Editing a minibinder against a Lar family restriction alleviation protein

The target is a Lar family restriction alleviation protein from Eubacteriales, or possibly one domain of it: MSVKIPTICPYCGGKVIFTDSAVLYGGKSYGDIYLCTNCNASVGVHNGTRRPLGTLANSVLKLKRQEVHRVFDGWWKAQKLGHGEAYRWLAGQMKLPVHRTHIGQFDMVQCEQTIQAVYAAQTEKEAA

The starting binder is: MILKKIKKKGYEFILEAVPDENGKLYYWVYIIMPNGGYLYEDSFKTLKEGKKEFKQVIKDYTQ

Predicted starting complex, target first:
């Protein structure tokens, strides 16, 4: 499912605007963003467009999503799974449709659930 | 199944057919950064939609 353009922040209800990322990064621009004017949750866009790359996230969630990708990708590559096979497994763990299992759109709870599911799978394999 | 993979300007652009639990194919488009991290990922119901997005993201990041 394509990510919709955010207009209201899901975290605080604040107004979301489209602006230069320099406002978050002390004057240094990394392109355009959608930004919640109340809590500073933000998301970047595809280069030169207004199409969001994902859902709004604060800095903590952005870092957590990166960690989830590192942990999950490292695991399924070490298991020699295919990408689609890995995401079918993850969808089962998350109780989500496969086509909606996109880590870049996970909240903090979903991110932690992914890490715990990977850890549990690693522990079970080592015990066997 | 990966249908197309293109590397440009350090990014990888992938179009992949991925079956769901019922065997229905969805068409995933995703972008991997030079560091291995995922920049963007989404899925589409039809191959036509997936191919359109695949071409669009390559255009976005190479112009």
């Amino acid at each position: 499912m394509s990510v919709k353009i955010p207009t209201i922040c899901p975290y605080c209800g604040g107004k979301v605007i489209f602006t230069d990322s320099a406002v978050l990064y002390g004057g240094k621009s990394y392109g355009d963003i959608y930004l919640c004017t109340n809590c500073n949750a933000s998301v970047g866009v595809h280069n030169g467009t207004r199409r969001p790359l994902g859902t709004l996230a604060n800095s903590v969630l952005k870092l957590k999503r990166q960690e989830v990708h590192r942990v999950f990708d490292g695991w399924w590559k070490a298991q020699k799974l295919g990408h689609g096979e890995a995401y079918r497994w993850l969808a089962g763990q998350m109780k989500l449709p496969v086509h909606r299992t996109h880590i870049g759109q996970f909240d903090m709870v979903q991110c932690e659930q992914t890490i715990q599911a990977v850890y549990a799978a690693q522990t079970e394999k080592e015990a066997a | 199944m990966i249908l197309k993979k293109i590397k440009k300007k350090g990014y990888e652009f992938i179009l992949e057919a991925v079956p769901d639990e019922n065997g229905k194919l969805y068409y995933w488009v995703y972008i991997i950064m030079p560091n291995g991290g995922y920049l963007y990922e989404d899925s589409f119901k039809t191959l036509k939609e997936g191919k359109k997005e695949f071409k669009q993201v390559i255009k976005d990041y190479t112009q």

All structures and binding effects here are computed, and only experiments could confirm them.

1. The p.Glu41Ser + p.Asp42Leu + p.Glu53Trp variant is thought to leave the binder far less able to bind the target. In the starting binder, strand residue Glu41 hydrogen-bonds to the target's His69 and Gly104 backbone, its neighbour Asp42 bonds to target Met1 and Ser2, and helix residue Glu53 forms a salt bridge with target Arg51. Stripping these carboxylates probably removes important polar anchors, though the variant cannot be placed reliably on the target.

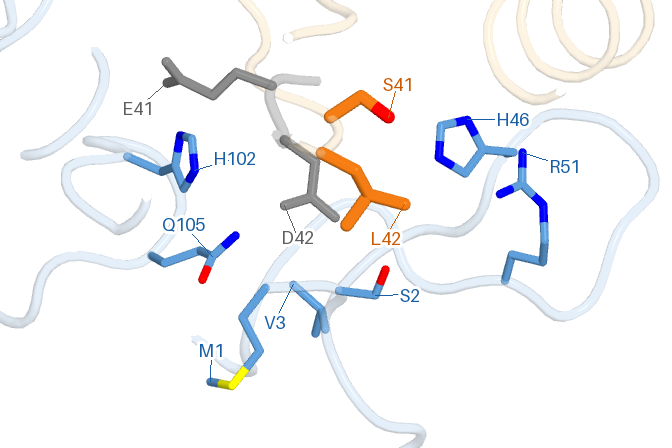
The p.Glu41Ser and p.Asp42Leu edits, overlaid on the earlier pose near target Met1, Ser2 and His102, with old side chains gray, new ones orange and target residues blue. Only one of the repeated predictions is pictured each time, with dashes for its possible hydrogen bonds; the text follows the consensus of the predictions, so the two can differ.

2. Here is the prediction for p.Glu16Ser + p.Glu41Asn: binding is down. The binder's Glu16, on the second strand, normally hydrogen-bonds to target His83 and the backbone of Gly84. Both replacements are polar but shorter and neutral, so they may fall short of the glutamates' partners. Their actual contacts are uncertain.

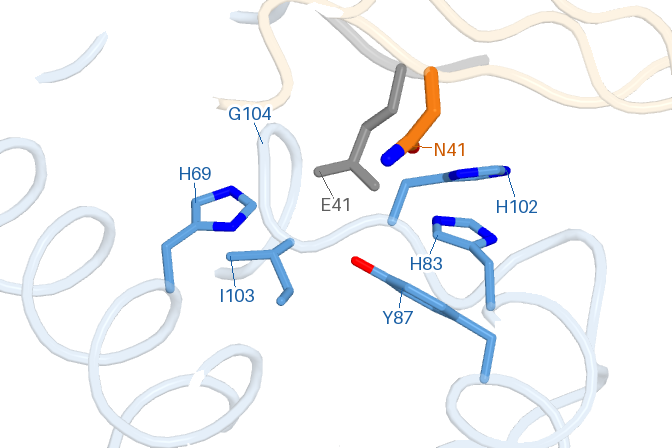
The p.Glu41Asn edit with target His69, His102 and Gly104.

3. Once p.Asp60Leu is in the sequence, affinity is expected to be lower. Asp60, in the binder's helix, pairs with target Arg51 and bonds through its backbone to target Asn47. Leucine is similar in size but uncharged, so losing the salt bridge is the likely cost, although no trustworthy pose emerges to show it.

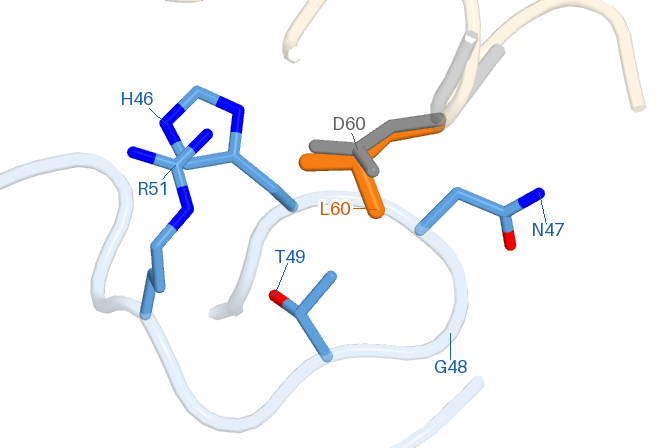
The p.Asp60Leu edit, overlaid on the earlier pose beside target Asn47 and Arg51.

4. The p.Val18Ile + p.Tyr26Trp variant is predicted to leave the binder better able to bind. On the binder's third strand, Trp26 rests against target His99 as tyrosine did, perhaps benefiting from its broader ring. Ile18 only grazes target Gly84 and nearby residues, whereas valine sat against Gly84. Elsewhere, binder Glu21 gains a hydrogen bond to the target's Val98 backbone and Glu41 settles against target Gly104, while binder Trp28 loses touch with target His83. Neither edit can claim the gain alone, and both go forward as the current lead.

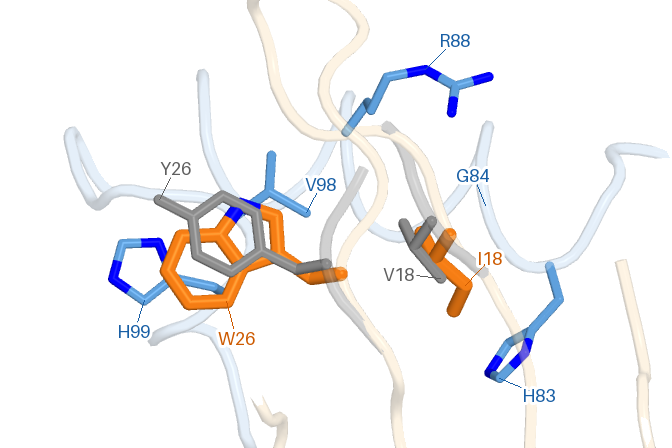
The p.Val18Ile and p.Tyr26Trp edits with target Gly84, Val98 and His99.

5. For p.Asp20Ser + p.Asp60Glu, the computed call is that binding is sharply down, with no dependable pose. In the current lead, Asp20 lies against target Val98, and Asp60 touches target His46 while pairing with Arg51. Glutamate keeps the charge but pushes it farther out, so either that extra length or the smaller, neutral serine could be responsible.

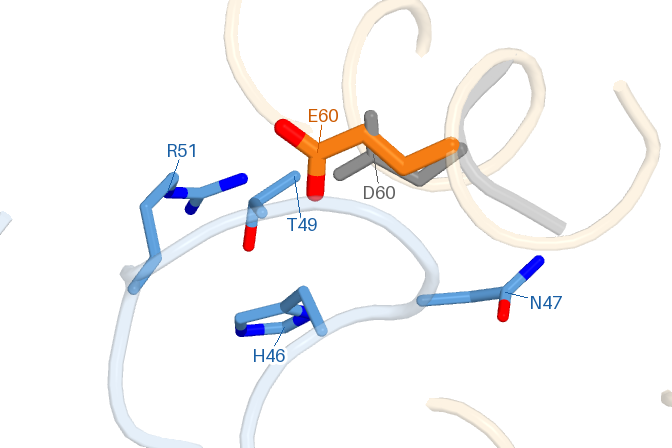
The p.Asp60Glu edit, overlaid on the earlier pose near target His46, Asn47 and Arg51.

6. With p.Glu16Asp + p.Ile31Leu + p.Tyr38Asp in the sequence, predicted affinity is much lower. The binder's loop residue Tyr38 leans on target His69, and aspartate swaps that ring for a negative charge near target Asp73. Shortening Glu16 may also strain its bond to target His83, while binder Ile31 only brushes target His46. With the variant's placement unresolved, these explanations remain guesses.

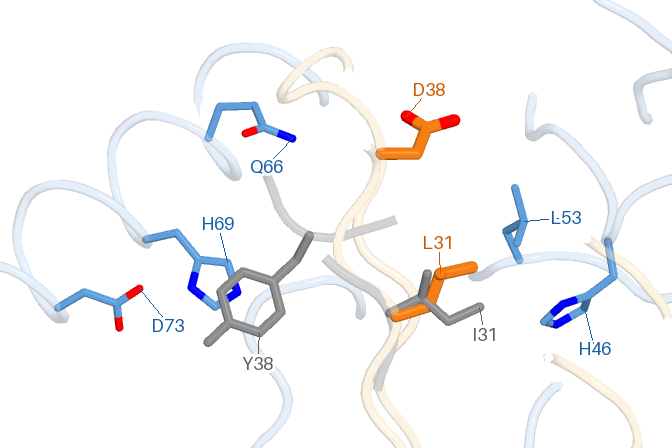
The p.Tyr38Asp and p.Ile31Leu edits, overlaid on the earlier pose with target His46, His69 and Asp73.

7. The p.Ile31Val + p.Glu41Gln variant is thought to make the binder much less able to bind. Glu41 in the current lead nestles against target His102 and Gly104 and hydrogen-bonds to His69. Glutamine preserves its reach but trades an accepting oxygen for a donating amide group, hinting that the carboxylate itself matters. The pose is unreliable, however, and trimming Ile31 could also disturb the binder's fold.

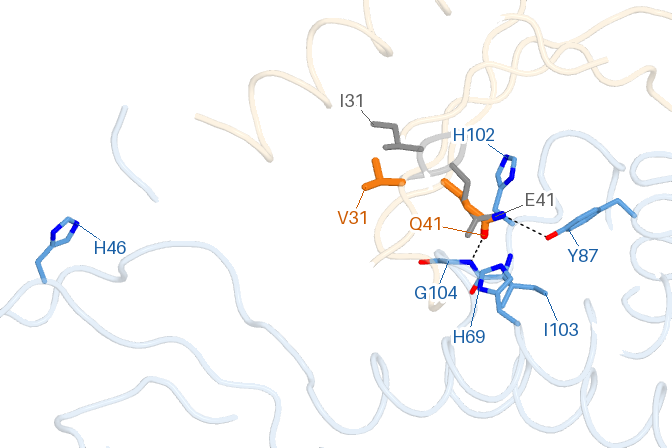
The p.Glu41Gln and p.Ile31Val edits with target His46, His69, His102 and Gly104.

8. Here is the forecast for p.Glu16Phe + p.Tyr38Phe + p.Gln56Glu: binding is far down. Phenylalanine at binder position 16 cannot reproduce the hydrogen bond to target His83, which makes it the main suspect. Position 38 keeps a ring but loses its hydroxyl, and helix residue Gln56 has only glancing contact with target Arg51. No credible complex emerges to separate these effects.

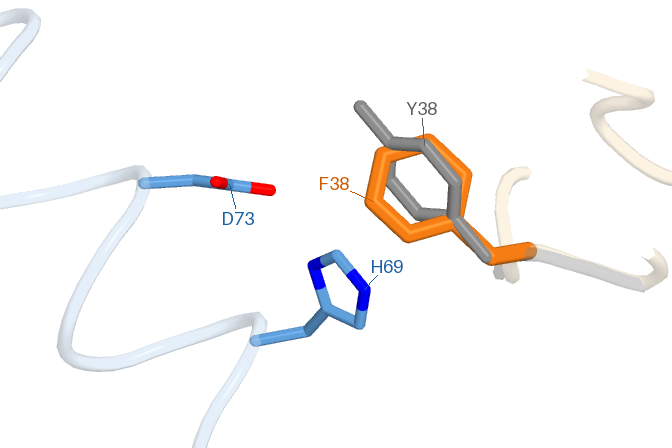
The p.Tyr38Phe edit, overlaid on the earlier pose beside target His69 and Asp73.

9. Once p.Glu21Asp + p.Trp28Tyr + p.Glu41Arg is in place, affinity is expected to be far lower, and the binder's position becomes uncertain. Arginine puts a long, positive side chain where binder Glu41 meets target His69 and Gly104, probably a poor match. The other edits shorten the binder loop residue that bonds to target Val98 and shrink the ring lying against target Tyr87, Val98 and His102.

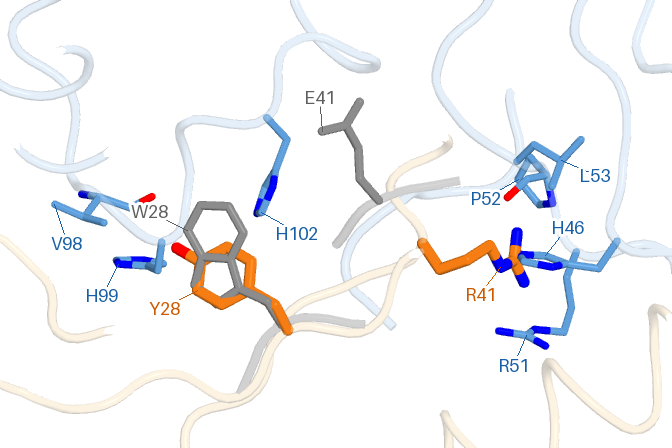
The p.Glu41Arg and p.Trp28Tyr edits, overlaid on the earlier pose with target Val98, His99 and His102.

10. The p.Glu16Asp + p.Trp28Tyr variant is predicted to leave the binder far less able to bind. These look like conservative edits, and binder Glu41 is intact, yet no convincing pose results. Aspartate may be too short to reach target His83, or tyrosine's hydroxyl may sit badly near target Val98 and His102.

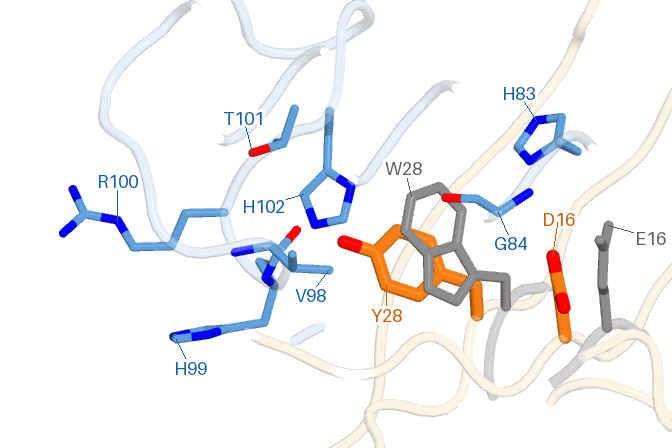
The p.Trp28Tyr and p.Glu16Asp edits with target His83, Gly84, Val98 and His102.

11. For p.Tyr61His, the modelled call is that binding is strongly up. In the current lead, Tyr61 sits in the binder's helix against target His46 and Asn47. Histidine keeps those contacts and hydrogen-bonds to His46, suggesting that a compact ring with polar nitrogens fits well here. Tyrosine also bonded to His46 in the starting design, so that bond may not be the whole story. Across the interface, binder Glu16 regains its bond to the target's Gly84 backbone, and Ile18 now rests on target Gly84 and Arg88. His61 joins the current lead.

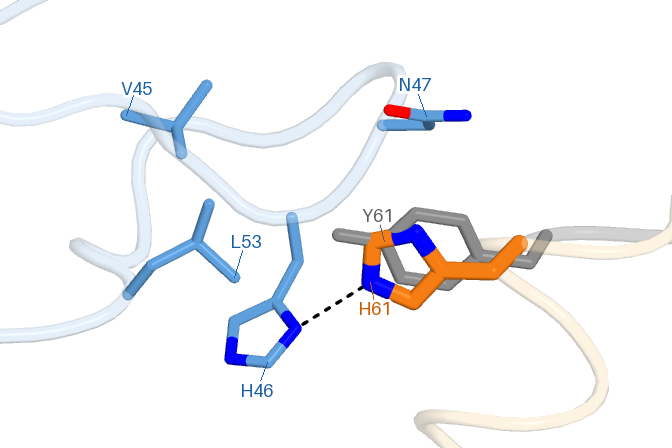
The p.Tyr61His edit with target His46 and Asn47.

12. With p.Trp28Phe + p.Tyr40Ser + p.Phe44Tyr in the sequence, predicted affinity is higher. On the binder's fourth strand, Ser40 gives up tyrosine's contact with target His46 but hydrogen-bonds to the backbone of target Leu53. Tyr44 extends its contact from target Met1 to Ser2, and binder Asp42 gains a bond to the target's Val3 backbone. Phe28 keeps target Val98 and His102 but lets go of His83 and Tyr87. Binder Asp20 also leaves Val98, and Ser43 loses its backbone bond to His102. The new polar contacts may outweigh these losses, though no edit is isolated. All three enter the current lead.

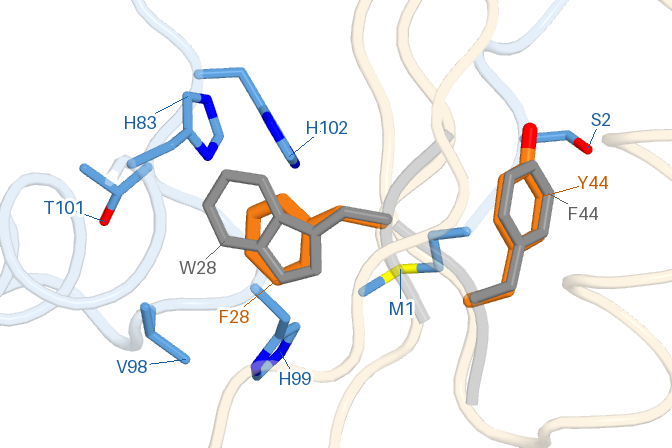
The p.Trp28Phe and p.Phe44Tyr edits with target Met1, Ser2, Val98 and His102.

13. The p.Phe28Leu + p.Tyr38Gln + p.Glu53Asp variant is thought to leave the binder much less able to bind. It removes the rings facing target Val98, His102 and His69, and shortens the acid that pairs with target Arg51. Lost flat surface and a stretched salt bridge are both plausible causes, but the modelled placement is too uncertain to choose between them.

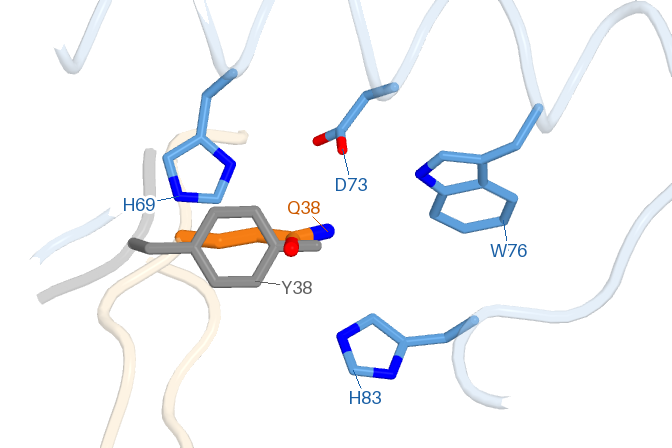
The p.Tyr38Gln edit, overlaid on the earlier pose near target His69, Asp73 and Trp76.

14. Here is the prediction for p.Glu16Arg + p.Tyr30Phe + p.Asp42Val: binding is steeply down. In the current lead, Glu16 and the third strand's Tyr30 both hydrogen-bond to target His83, while Asp42 bonds to the target's Val3 backbone. Reversing a charge, deleting a hydroxyl and substituting a nonpolar side chain probably undo these links, and no reliable pose remains.

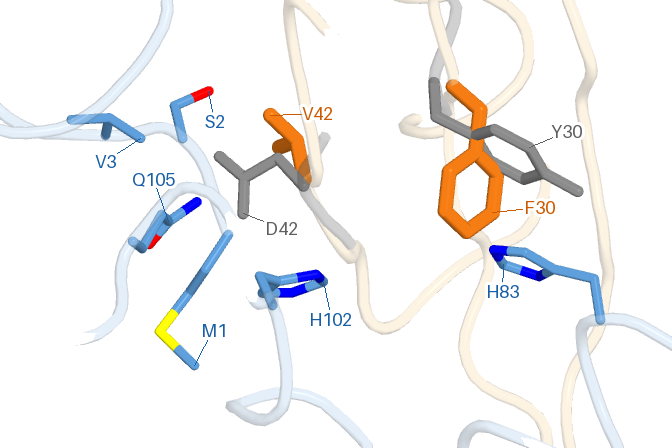
The p.Asp42Val and p.Tyr30Phe edits, overlaid on the earlier pose with target Val3 and His83.

15. Once p.Glu41Thr + p.Ser43Ile + p.His61Thr is introduced, affinity is expected to be far lower. The binder's small Ser43, on the fourth strand, hydrogen-bonds to target His102 and the His99 backbone, and isoleucine brings bulk without a hydroxyl. Threonine offers neither Glu41's reach toward target His69 nor His61's ring against target His46. Any of these could account for the loss, as the new contacts are unresolved.

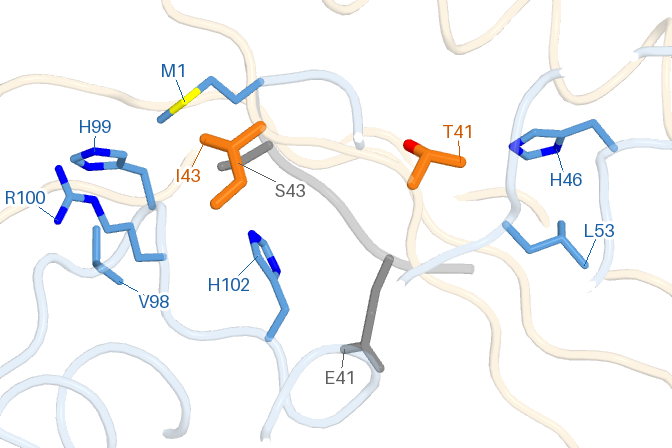
The p.Glu41Thr and p.Ser43Ile edits, overlaid on the earlier pose near target Met1, His99 and His102.

16. The p.Ile18Val + p.Trp26Tyr + p.Asp60Ile variant is predicted to make the binder far less able to bind, with no dependable placement. It undoes trial 4, reducing the side chains that face target Gly84, Arg88 and His99. It also removes the binder's charge opposite target Arg51, which probably contributes, given the result for leucine in trial 3.

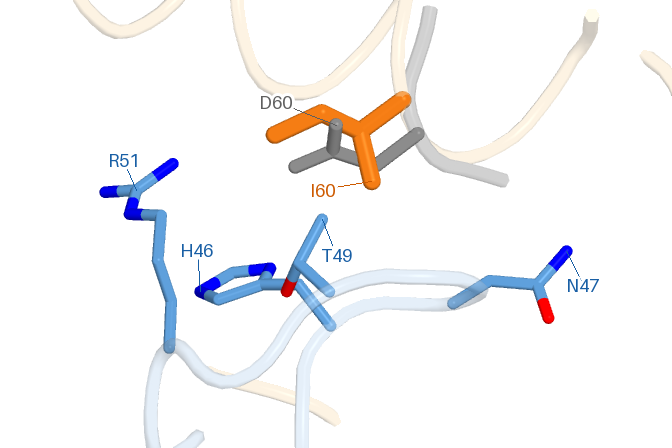
The p.Asp60Ile edit with target His46, Asn47 and Arg51.

17. For p.Ile18Tyr + p.His61Ser, the computed call is that binding is down by a wide margin. Tyrosine may be too bulky where binder Ile18 meets target Gly84 and Arg88, and serine too small to replace the ring against target His46 and Asn47. The pose is too doubtful to confirm either idea.

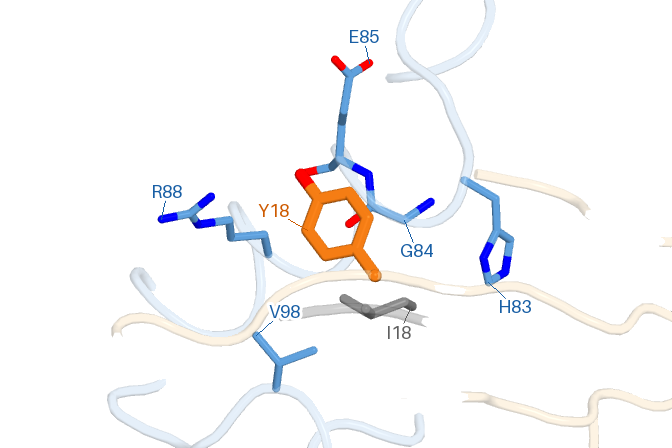
The p.Ile18Tyr edit with target His83, Gly84 and Arg88.

18. With p.Trp26Tyr + p.Tyr44Phe + p.His61Tyr in the sequence, predicted affinity is much lower and the complex is poorly defined. Each edit restores a starting residue, changing the rings that meet target His99, Met1 and Ser2, and His46 and Asn47, respectively. Losing binder His61 probably matters, since the opposite edit helped greatly on its own.

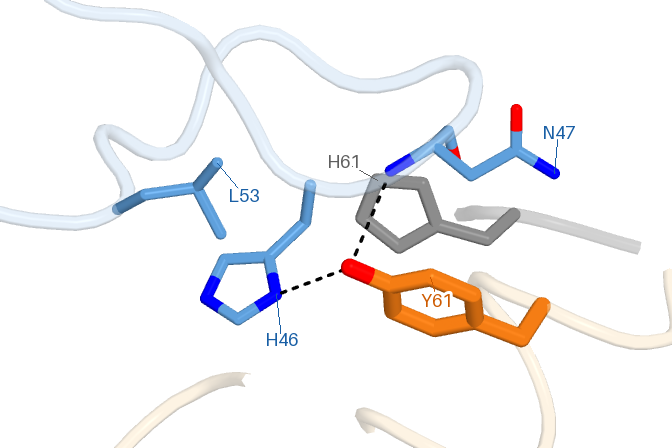
The p.His61Tyr edit with target His46, Asn47 and Leu53.

The best design overall comes from trial 12 and carries p.Val18Ile + p.Tyr26Trp + p.Trp28Phe + p.Tyr40Ser + p.Phe44Tyr + p.Tyr61His. It is predicted to bind far better than the starting design, with a confidently modelled interface.

Its sequence is: MILKKIKKKGYEFILEAIPDENGKLWYFVYIIMPNGGYLSEDSYKTLKEGKKEFKQVIKDHTQ

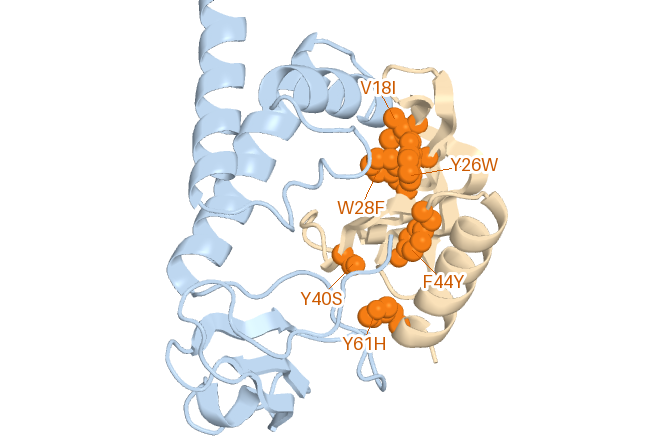
The final complex, with the target pale blue, the binder pale orange and side chains that differ from the start as orange spheres.

So what does this target want? The predictions favor a binder that meets its histidine-rich surface with well-placed acids and rings. On the binder's strands, they favor Glu41 reaching target His69 and Gly104, and Glu16 and Tyr30 bonding to target His83. Small polar residues appear to suit the fourth strand: Ser40 for the target's Leu53 backbone, Asp42 for its Val3 backbone and Ser43 for its His99 and His102.

Around these anchors, the favored binder places Trp26 against target His99, Phe28 against Val98 and His102, Tyr38 against His69, and Tyr44 against Met1 and Ser2, with a medium-sized Ile18 beside Gly84 and Arg88. In the binder's helix, the predictions favor acidic Glu53 and Asp60 opposite target Arg51, and His61 against target His46 and Asn47.

They argue against neutralizing, reversing or resizing the acids at binder positions 16, 41, 53 and 60, replacing the small polar residues at 42 and 43 with nonpolar ones, or giving up the rings at 28, 38 and 61. Only Asp60 and His61 are supported by single edits, so the other preferences are inferences from contacts and from edits made together.